A nanobody against a type I restriction-modification specificity protein

The target, a bacterial type I restriction-modification DNA specificity domain-containing protein: MPLRFKGFTQPWQRTKLVDLASKITMGQFPQSSNYTTNPQDYILVQGNSDIVEQRIVPRTYTTQITKQAQVGDLIFTVRAQVGGMAITEYPVVLGRGVCAIASENKFLYYALQAYKQQGHWELLASGTIFASITSSQLKNITLAYPEVEEQEKIINLFEQVYQLIAQTDQLVHLYEQQKFILMQALIAKS

The starting nanobody: QVQLQESGGGLVQAGGSLRLSCAASGNIGINNFMGWYRQAPGKEREFVAGITSRGRPFYADSVKGRFTISRDNAKNTVYLQMNSLKPEDTAVYYCAVVLFIGPGVLPYLRYWGQGTQVTVSS

A model of the two together, with the target as the first chain:
């Protein structure tokens, strides 16, 4: 039986992604002549090769804005292994291998993670697991979604957990700095 | 909770300058993005400029060369210097802070200011 907060017995409704996201932006290649290595140019995200451990790692740049995502948007790979996900820490230009999903509803991020964990992205991909998904396929996926009050309780629980994680990360960072200082002092290196 | 306090908006003639400020109170963590967005009447809110906690700036194409973003990490304050202002820059300007939590940049927290009006007369 699934775990539920007290007082919540209604089945979760199935709701389309297009009705939950505030914006879905499919990527579009810049012209190849506008690709650069200059890190002051716009950051280009083309696919899974730009995502390392669920983070955007800037590698390729462009002088041409085709489609953009804002900081905090979910970047989702739609080609060459569908289902890579990262929240972008940067404004980025989107190549054809990715899209951006924007939402002010934090529950959507958890719903999409659950969809991935259940293997549903592989089921959507055309042909093989290396196939792509179309804009229409993406917009029409359905997600299990509870009433707003239940969403808020779930979000609040996860935020408390993530705040503890953030506090622990700060402590680890502090102790790493202390370790570095001790190494310099005890081992007489500069 | 993070609270954002904006200042520096107002009325200015075309070609003039304004400097917006936004101070964040509370814990904004070590990995964040501070920025400015604007919304003109009847239009969607759009990105103007932002800066990472490490100091890397980003600008919308429409403001490059005219606007300069900077931040003071000791004061948790972001500044937007707006030069060569045009009537098209008229909008409510919103400060935003986005905090990134944990390894892999998992769910984040986003905070908005109340907005400050910038009006550029011709």
């Amino acid at each position: 039986m699934p775990l539920r907060f007290k007082g919540f017995t209604q089945p979760w409704q199935r709701t389309k992604l297009v009705d939950l996201a505030s914006k879905i932006t499919m990527g579009q290649f810049p012209q190849s002549s506008n690709y650069t290595t200059n890190p002051q140019d716009y950051i280009l995200v083309q696919g899974n090769s730009d995502i390392v451990e669920q983070r955007i790692v800037p590698r390729t740049y462009t002088t041409q804005i085709t489609k953009q995502a804002q900081v905090g948007d979910l970047i989702f790979t739609v080609r060459a292994q569908v289902g890579g996900m990262a929240i972008t820490e940067y404004p980025v230009v989107l190549g054809r291998g990715v899209c951006a999903i924007a939402s002010e509803n934090k529950f959507l991020y958890y719903a999409l993670q659950a969809y991935k964990q259940q293997g549903h992205w592989e089921l959507l991909a055309s042909g093989t697991i290396f196939a792509s998904i179309t804009s229409s396929q993406l917009k029409n996926i359905t997600l299990a979604y509870p009433e707003v009050e239940e969403q808020e309780k779930i979000i609040n629980l996860f935020e408390q957990v993530y705040q503890l994680i953030a506090q622990t990360d700060q402590l680890v960072h502090l102790y790493e700095q202390q370790k570095f200082i001790l190494m310099q002092a005890l081992i007489a290196k500069s | 909770q993070v609270q954002l306090q904006e200042s520096g908006g107002g009325l200015v003639q075309a070609g003039g300058s304004l400097r917006l400020s936004c101070a964040a109170s509370g814990n904004i963590g070590i990995n964040n993005f501070m920025g400015w967005y604007r919304q003109a009447p009847g239009k969607e809110r759009e990105f103007v400029a932002g800066i990472t906690s490490r100091g890397r700036p980003f600008y919308a194409d429409s403001v490059k060369g005219r606007f300069t973003i900077s931040r003071d990490n000791a004061k948790n304050t972001v500044y937007l210097q707006m030069n060569s202002l045009k009537p098209e820059d008229t909008a409510v300007y919103y400060c935003a802070v986005v905090l990134f939590i944990g390894p892999g940049v998992l769910p984040y927290l986003r905070y908005w200011g109340q907005g400050t009006q910038v009006t550029v007369s011709s």

The site combines target loops carrying Y42's neighbours P39 and D41, along with Q54, R55, V71, E89, Y90 and P91, strands carrying Y42 itself, G72 and I87, and helices carrying K106, Y109, Y110 and the stretch from E159 to D169. Numbering runs sequentially along each chain, with no antibody scheme. Mutations are always in the binder, mostly in its CDR3 loop, and each candidate is compared with the incumbent, the best design so far. All structures and outcomes are model predictions, and experiments might show otherwise.

1. Would F100R with P107I strengthen the binder's grip? F100 rests on target V71 and E89, and P107 on target Y109, Y110 and Y162. No, the predicted grip is far weaker. The pose becomes too uncertain to read contacts from. Losing an aromatic ring or proline's backbone restraint could be responsible.

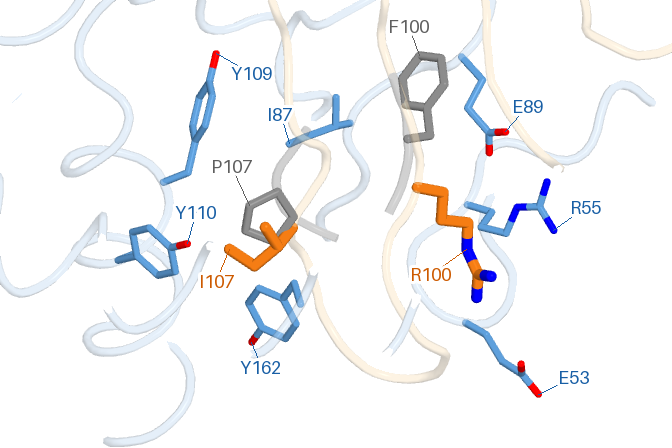
F100R and P107I near target E89, Y109, Y110 and Y162, with old side chains gray, new ones orange and target residues blue. These views use one predicted model apiece and draw its polar contacts as dashes; the discussion ignores those that don't recur across predictions.

2. True or false: F100Y with G104V would boost affinity? F100 lies against target V71 and E89, while G104 only grazes target E53, Q54 and R55. False; predicted affinity falls sharply. No reliable pose emerges, so contacts cannot tell us whether the added hydroxyl or the valine is at fault.

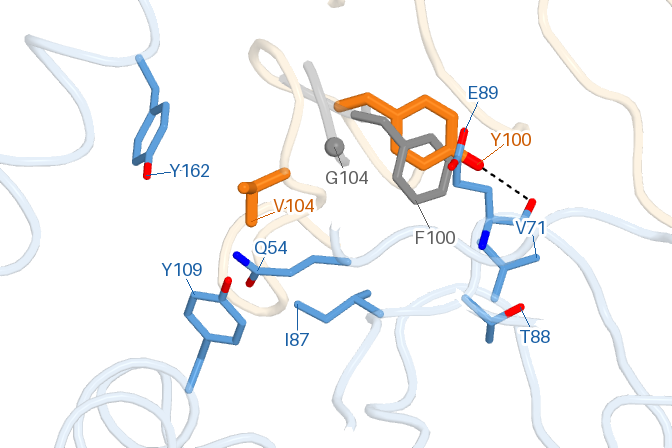
F100Y and G104V with target Q54, V71, I87 and E89.

3. What would you expect from N31S with F100H? N31, in CDR1, hydrogen-bonds to target E89, which F100 also touches, along with target V71. Expect weaker binding. S31 finds no lasting partner, and H100 leaves V71, keeping E89 and hydrogen-bonding to target R55. Binder R110 gains a salt bridge to target D73, but this apparently cannot offset the losses, which include some CDR2 packing.

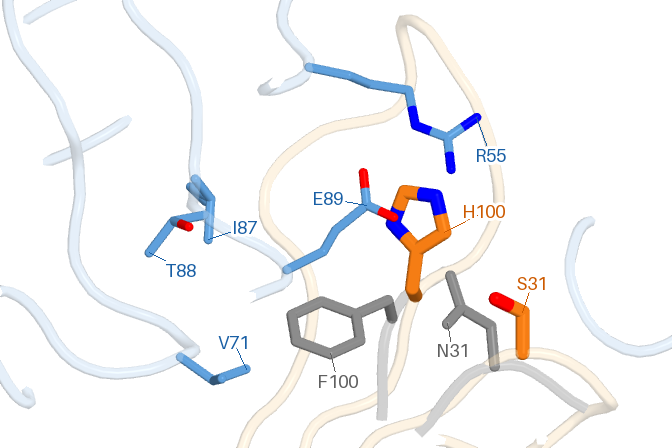
F100H and N31S with target R55, V71 and E89.

4. Does V105S with L109R weaken or strengthen the association? V105 sits against target I87, and L109 against target E159. It strengthens the predicted association, and this candidate becomes the incumbent. S105 hydrogen-bonds to the I87 backbone and touches target E89, while R109 forms a salt bridge with E159. Each replaces a greasy side chain with one suited to a polar partner, so either or both may help.

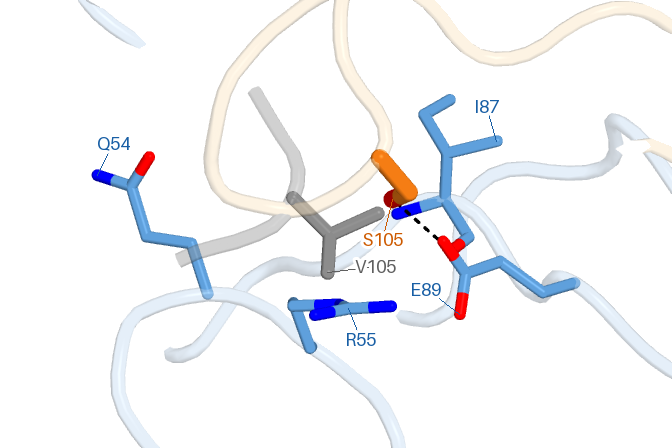
V105S with target Q54, R55, I87 and E89.

5. Would P107R tighten the grip? In the incumbent, P107 leans on target Y162. No, the modelled grip weakens. R107 makes a salt bridge and a backbone hydrogen bond with target E159, but leaves Y162 and brings its positive charge close to target K106. Repulsion and the loss of proline's rigidity probably outweigh the new bonds.

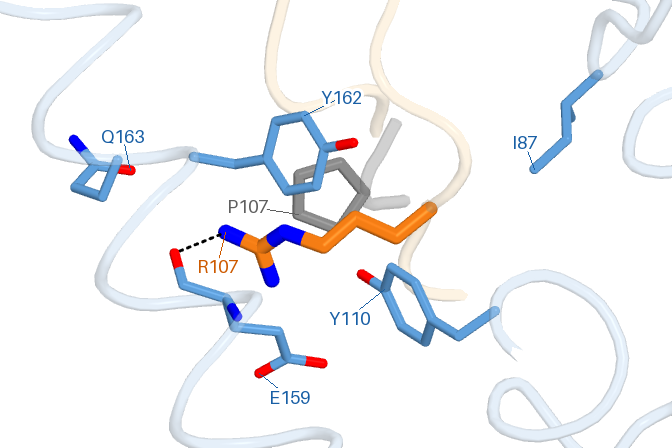
P107R with target Y110, E159, Y162 and Q163.

6. True or false: I101L with G104T would raise affinity? I101 touches target Q163, and G104 merely brushes target E53, Q54 and R55. True, predicted affinity rises, and both mutations carry forward. L101 shifts onto target E159 and T104 settles against Q54, although binder Y108 loses its hold on target G72. Threonine may fill space that glycine left empty, but its contribution cannot be separated from leucine's.

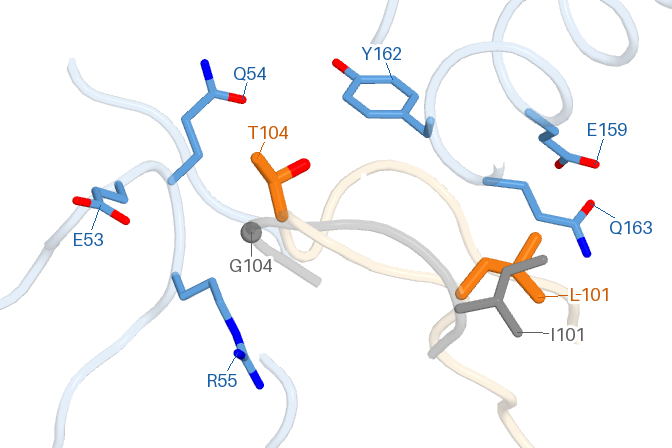
G104T and I101L with target Q54, R55, E159 and Q163.

7. What would you expect from S105R with Y108V? S105 hydrogen-bonds to the backbone of target Q54 and I87, and Y108 lies against target I87, K106 and Y109. Expect weaker binding here. R105 trades those bonds for a salt bridge with target E89, uncomfortably near the positive target R55. V108 hardly reaches I87, so lost aromatic packing may also be to blame.

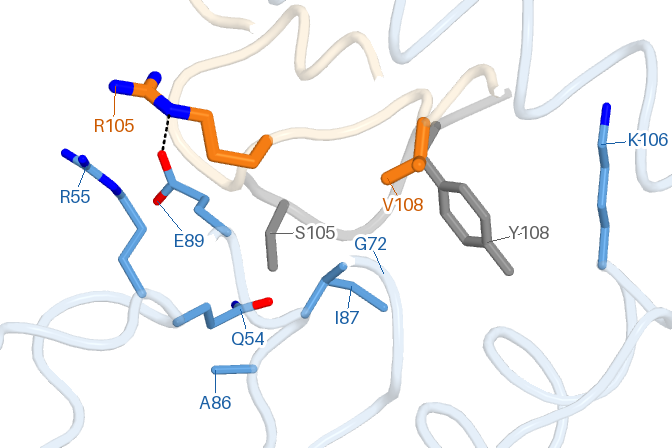
S105R and Y108V with target R55, I87, E89 and K106.

8. Does G102Q with R110I weaken or strengthen the association? G102 skims target Y162 and A166, and R110 hydrogen-bonds to the backbone of target V71. It weakens the predicted association greatly, leaving no trustworthy pose. Isoleucine cannot donate a side-chain hydrogen bond, and the loop may need glycine's flexibility, but contacts can confirm neither explanation.

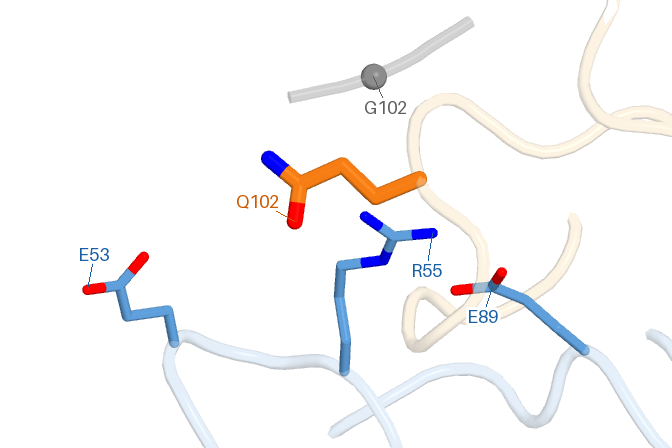
G102Q, with the variant laid onto the earlier design's pose, beside target E53, R55 and E89.

9. Would T104Y with R110K improve the grip? T104 rests on target Q54, and R110 bonds to the target V71 backbone. No, the computed grip loosens. K110 scarcely touches V71. Y104 spreads across target E53, Q54 and Y162, while binder P103 loses Y162, which suggests that the new ring displaces its neighbour.

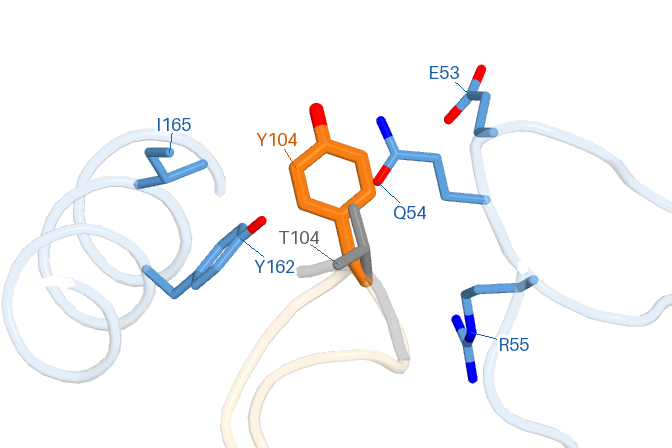
T104Y with target E53, Q54, R55 and Y162.

10. True or false: S105K would boost affinity? S105 nestles against target I87 and E89, bonding to the backbone of target Q54 and I87. False; predicted affinity drops steeply. The pose shifts, and K105 lies on target Y162, making a salt bridge with target D169. Binder N31, T52 and P103 all lose contacts. Lysine seems unable to fit where serine anchored the loop.

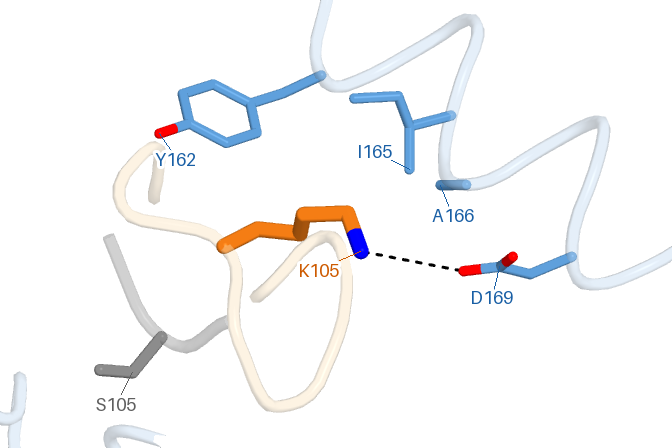
S105K, with the old binder laid onto the new pose, beside target Y162, I165, A166 and D169.

11. What would you expect from Y108F? Y108 lies against target I87, K106 and Y109 and bonds to K106 through its backbone. Expect stronger binding; this candidate becomes the incumbent. F108 keeps all of these and adds packing on target G72. Tyrosine's hydroxyl had no steady target partner in the previous incumbent, so removing it probably lets the ring sit closer without the cost of burying a polar group.

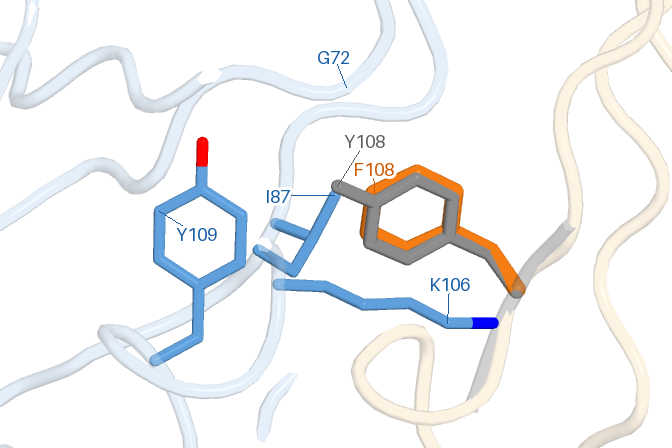
Y108F with target G72, I87, K106 and Y109.

12. Does T104Q weaken or strengthen the association? T104's partner is target Q54. It weakens the modelled association. Q104 still touches Q54, and binder S105 regains a backbone bond to it, but binder P103 loses target Y162. As with tyrosine, a longer side chain here appears to disturb the neighbouring proline.

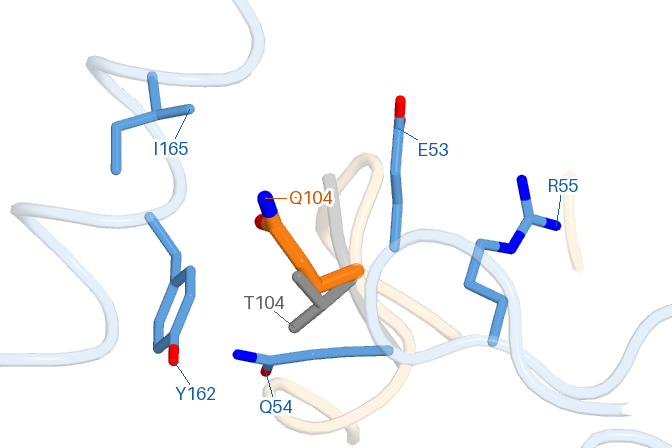
T104Q with target Q54, R55, Y162 and I165.

13. Would S105G with F108Y strengthen the grip? S105 bonds to the backbone of target Q54 and I87, and F108 contacts target G72, I87, K106 and Y109. No, the predicted grip is much weaker. Y108 hydrogen-bonds to the G72 backbone, but G105 loses serine's bonds and only brushes I87. Restoring tyrosine undoes an earlier gain, and glycine probably adds to the damage by leaving the loop unanchored.

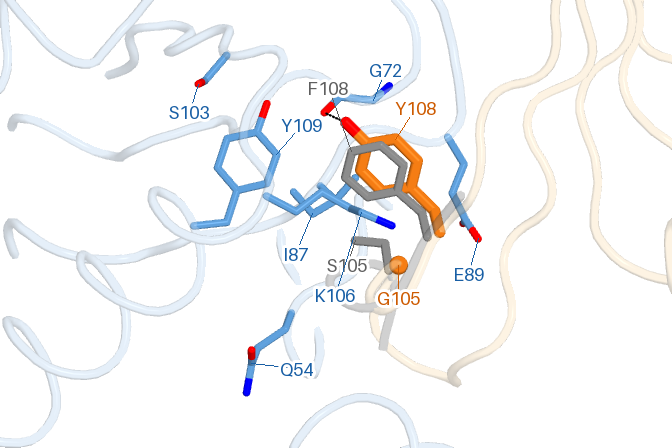
F108Y and S105G with target Q54, G72, I87, K106 and Y109.

14. True or false: Y59V with P103N would raise affinity? Y59, in CDR2, grazes target Y42, while P103 lies along target Y162, I165 and A166. False; predicted affinity stays about level, and the incumbent remains. V59 makes no lasting contact. N103 keeps A166 and hydrogen-bonds to target D169, perhaps compensating for the lost packing.

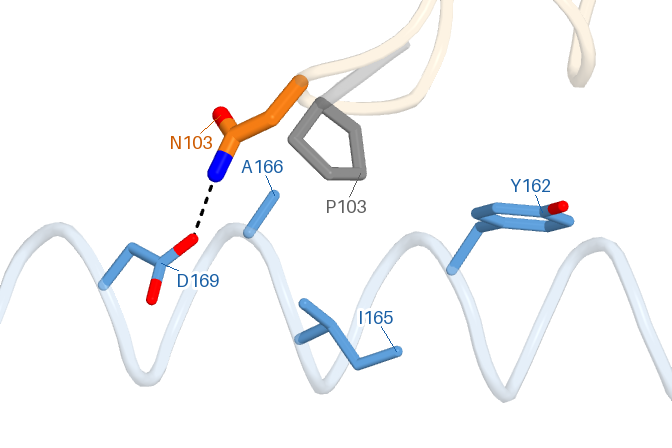
P103N with target Y162, I165, A166 and D169.

15. What would you expect from R56D with T104Y? R56, in CDR2, bonds to the backbone of target P39 and D41, and T104 touches target Q54. Expect weaker binding. D56 loses contact, plausibly because aspartate is short and cannot donate hydrogen bonds to backbone carbonyls. Y104 again reaches target Y162 as binder P103 loses it, so both mutations are suspect.

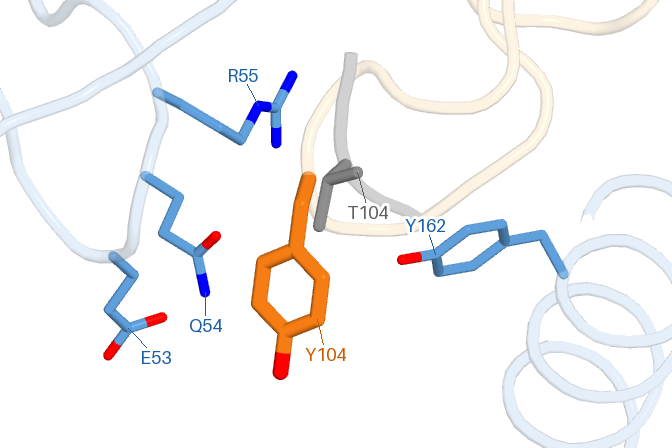
T104Y with target E53, Q54, R55 and Y162.

16. Does G102I with P103M weaken or strengthen the association? G102 lightly touches target Y162, Q163 and A166, and P103 sits on target Y162, I165 and A166. It severely weakens the predicted association. I102 meets A166, but M103 is left almost without contact, and binder T104, L106 and F108 each lose an interaction. Replacing the glycine-proline pair probably reshapes the turn.

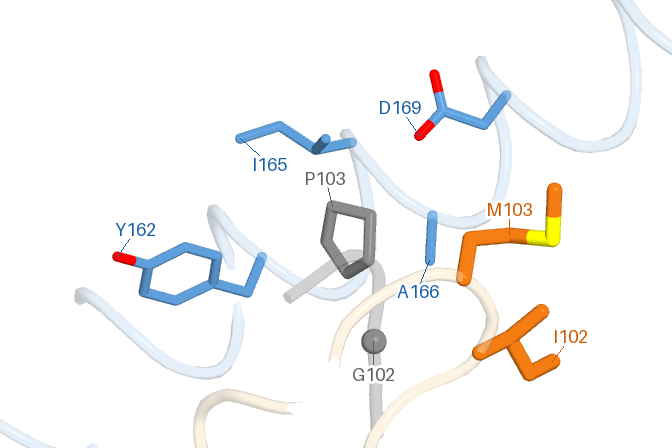
P103M and G102I with target Y162, I165, A166 and D169.

17. Would T52S with R109Y tighten the grip? T52, in CDR2, rests on target Y90, and R109 forms a salt bridge with target E159. No, the computed grip weakens. S52, a methyl group smaller, lets go of Y90. The new tyrosine hydrogen-bonds to target E159 and Q163, but neutral bonds may be a poor substitute for the charge pair.

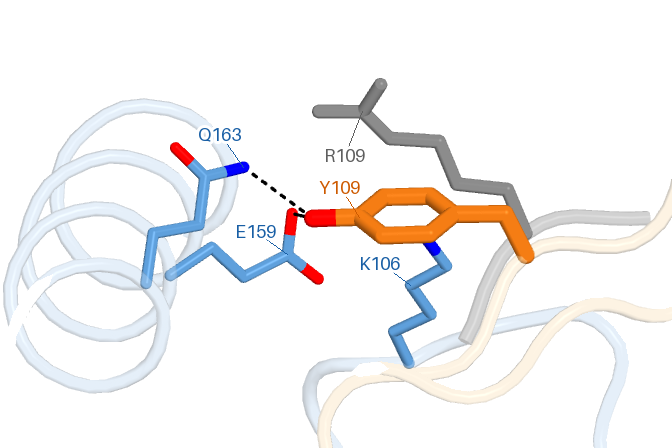
R109Y with target K106, E159 and Q163.

18. True or false: S105M with R109K would boost affinity? S105 bonds to the backbone of target Q54 and I87, and R109 pairs with target E159. False; predicted affinity falls a long way. In a shifted pose, M105 contacts target Q54, L74 and Y109 without serine's bonds. K109 keeps the positive charge yet hardly reaches E159, either because it is shorter or because methionine has moved the loop.

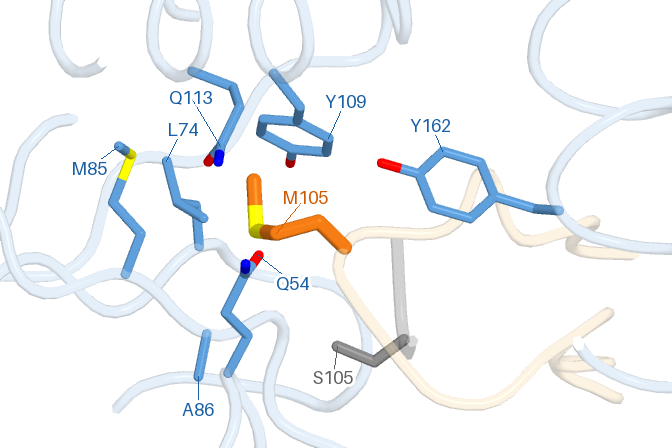
S105M, with the old binder laid onto the new pose, beside target Q54, L74, Y109 and Y162.

The best design is candidate 11, which carries I101L, G104T, V105S, Y108F and L109R. It has a confidently modelled interface and is predicted to bind far better than the start.

Its sequence: QVQLQESGGGLVQAGGSLRLSCAASGNIGINNFMGWYRQAPGKEREFVAGITSRGRPFYADSVKGRFTISRDNAKNTVYLQMNSLKPEDTAVYYCAVVLFLGPTSLPFRRYWGQGTQVTVSS

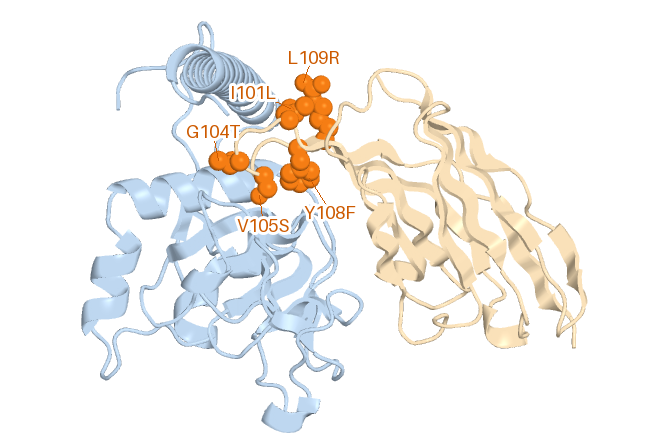
The final complex, with the target pale blue, the binder pale orange and side chains that differ from the start as orange spheres.

So what does this target want? The predictions favor a CDR3 with small polar residues at its centre: serine at 105, bonding to the backbone of target Q54 and I87, and threonine at 104, against Q54. Around them they favor nonpolar packing, with F100 on target V71, L101 on target E159, P103 and P107 on target Y162, L106 among target I87, Y109, Y110 and Y162, and phenylalanine rather than tyrosine at 108. Arginine suits 109, pairing with target E159, and 110, bonding to the target V71 backbone.

Outside CDR3, the favored design keeps N31 bonded to target E89, T52 on target Y90, and R56 reaching the backbone of target P39 and D41. Binder F33, F47 and F58 gather around target P91, though these were never varied.

The predictions disfavor long side chains at 104 and 105 and new positive charges near target R55 or K106. Replacing G102 or F100, or removing serine's side chain at 105, also fared poorly, though always alongside another mutation. Above all, a new salt bridge is no guarantee of better predicted binding when it costs the contacts that hold the loop in place.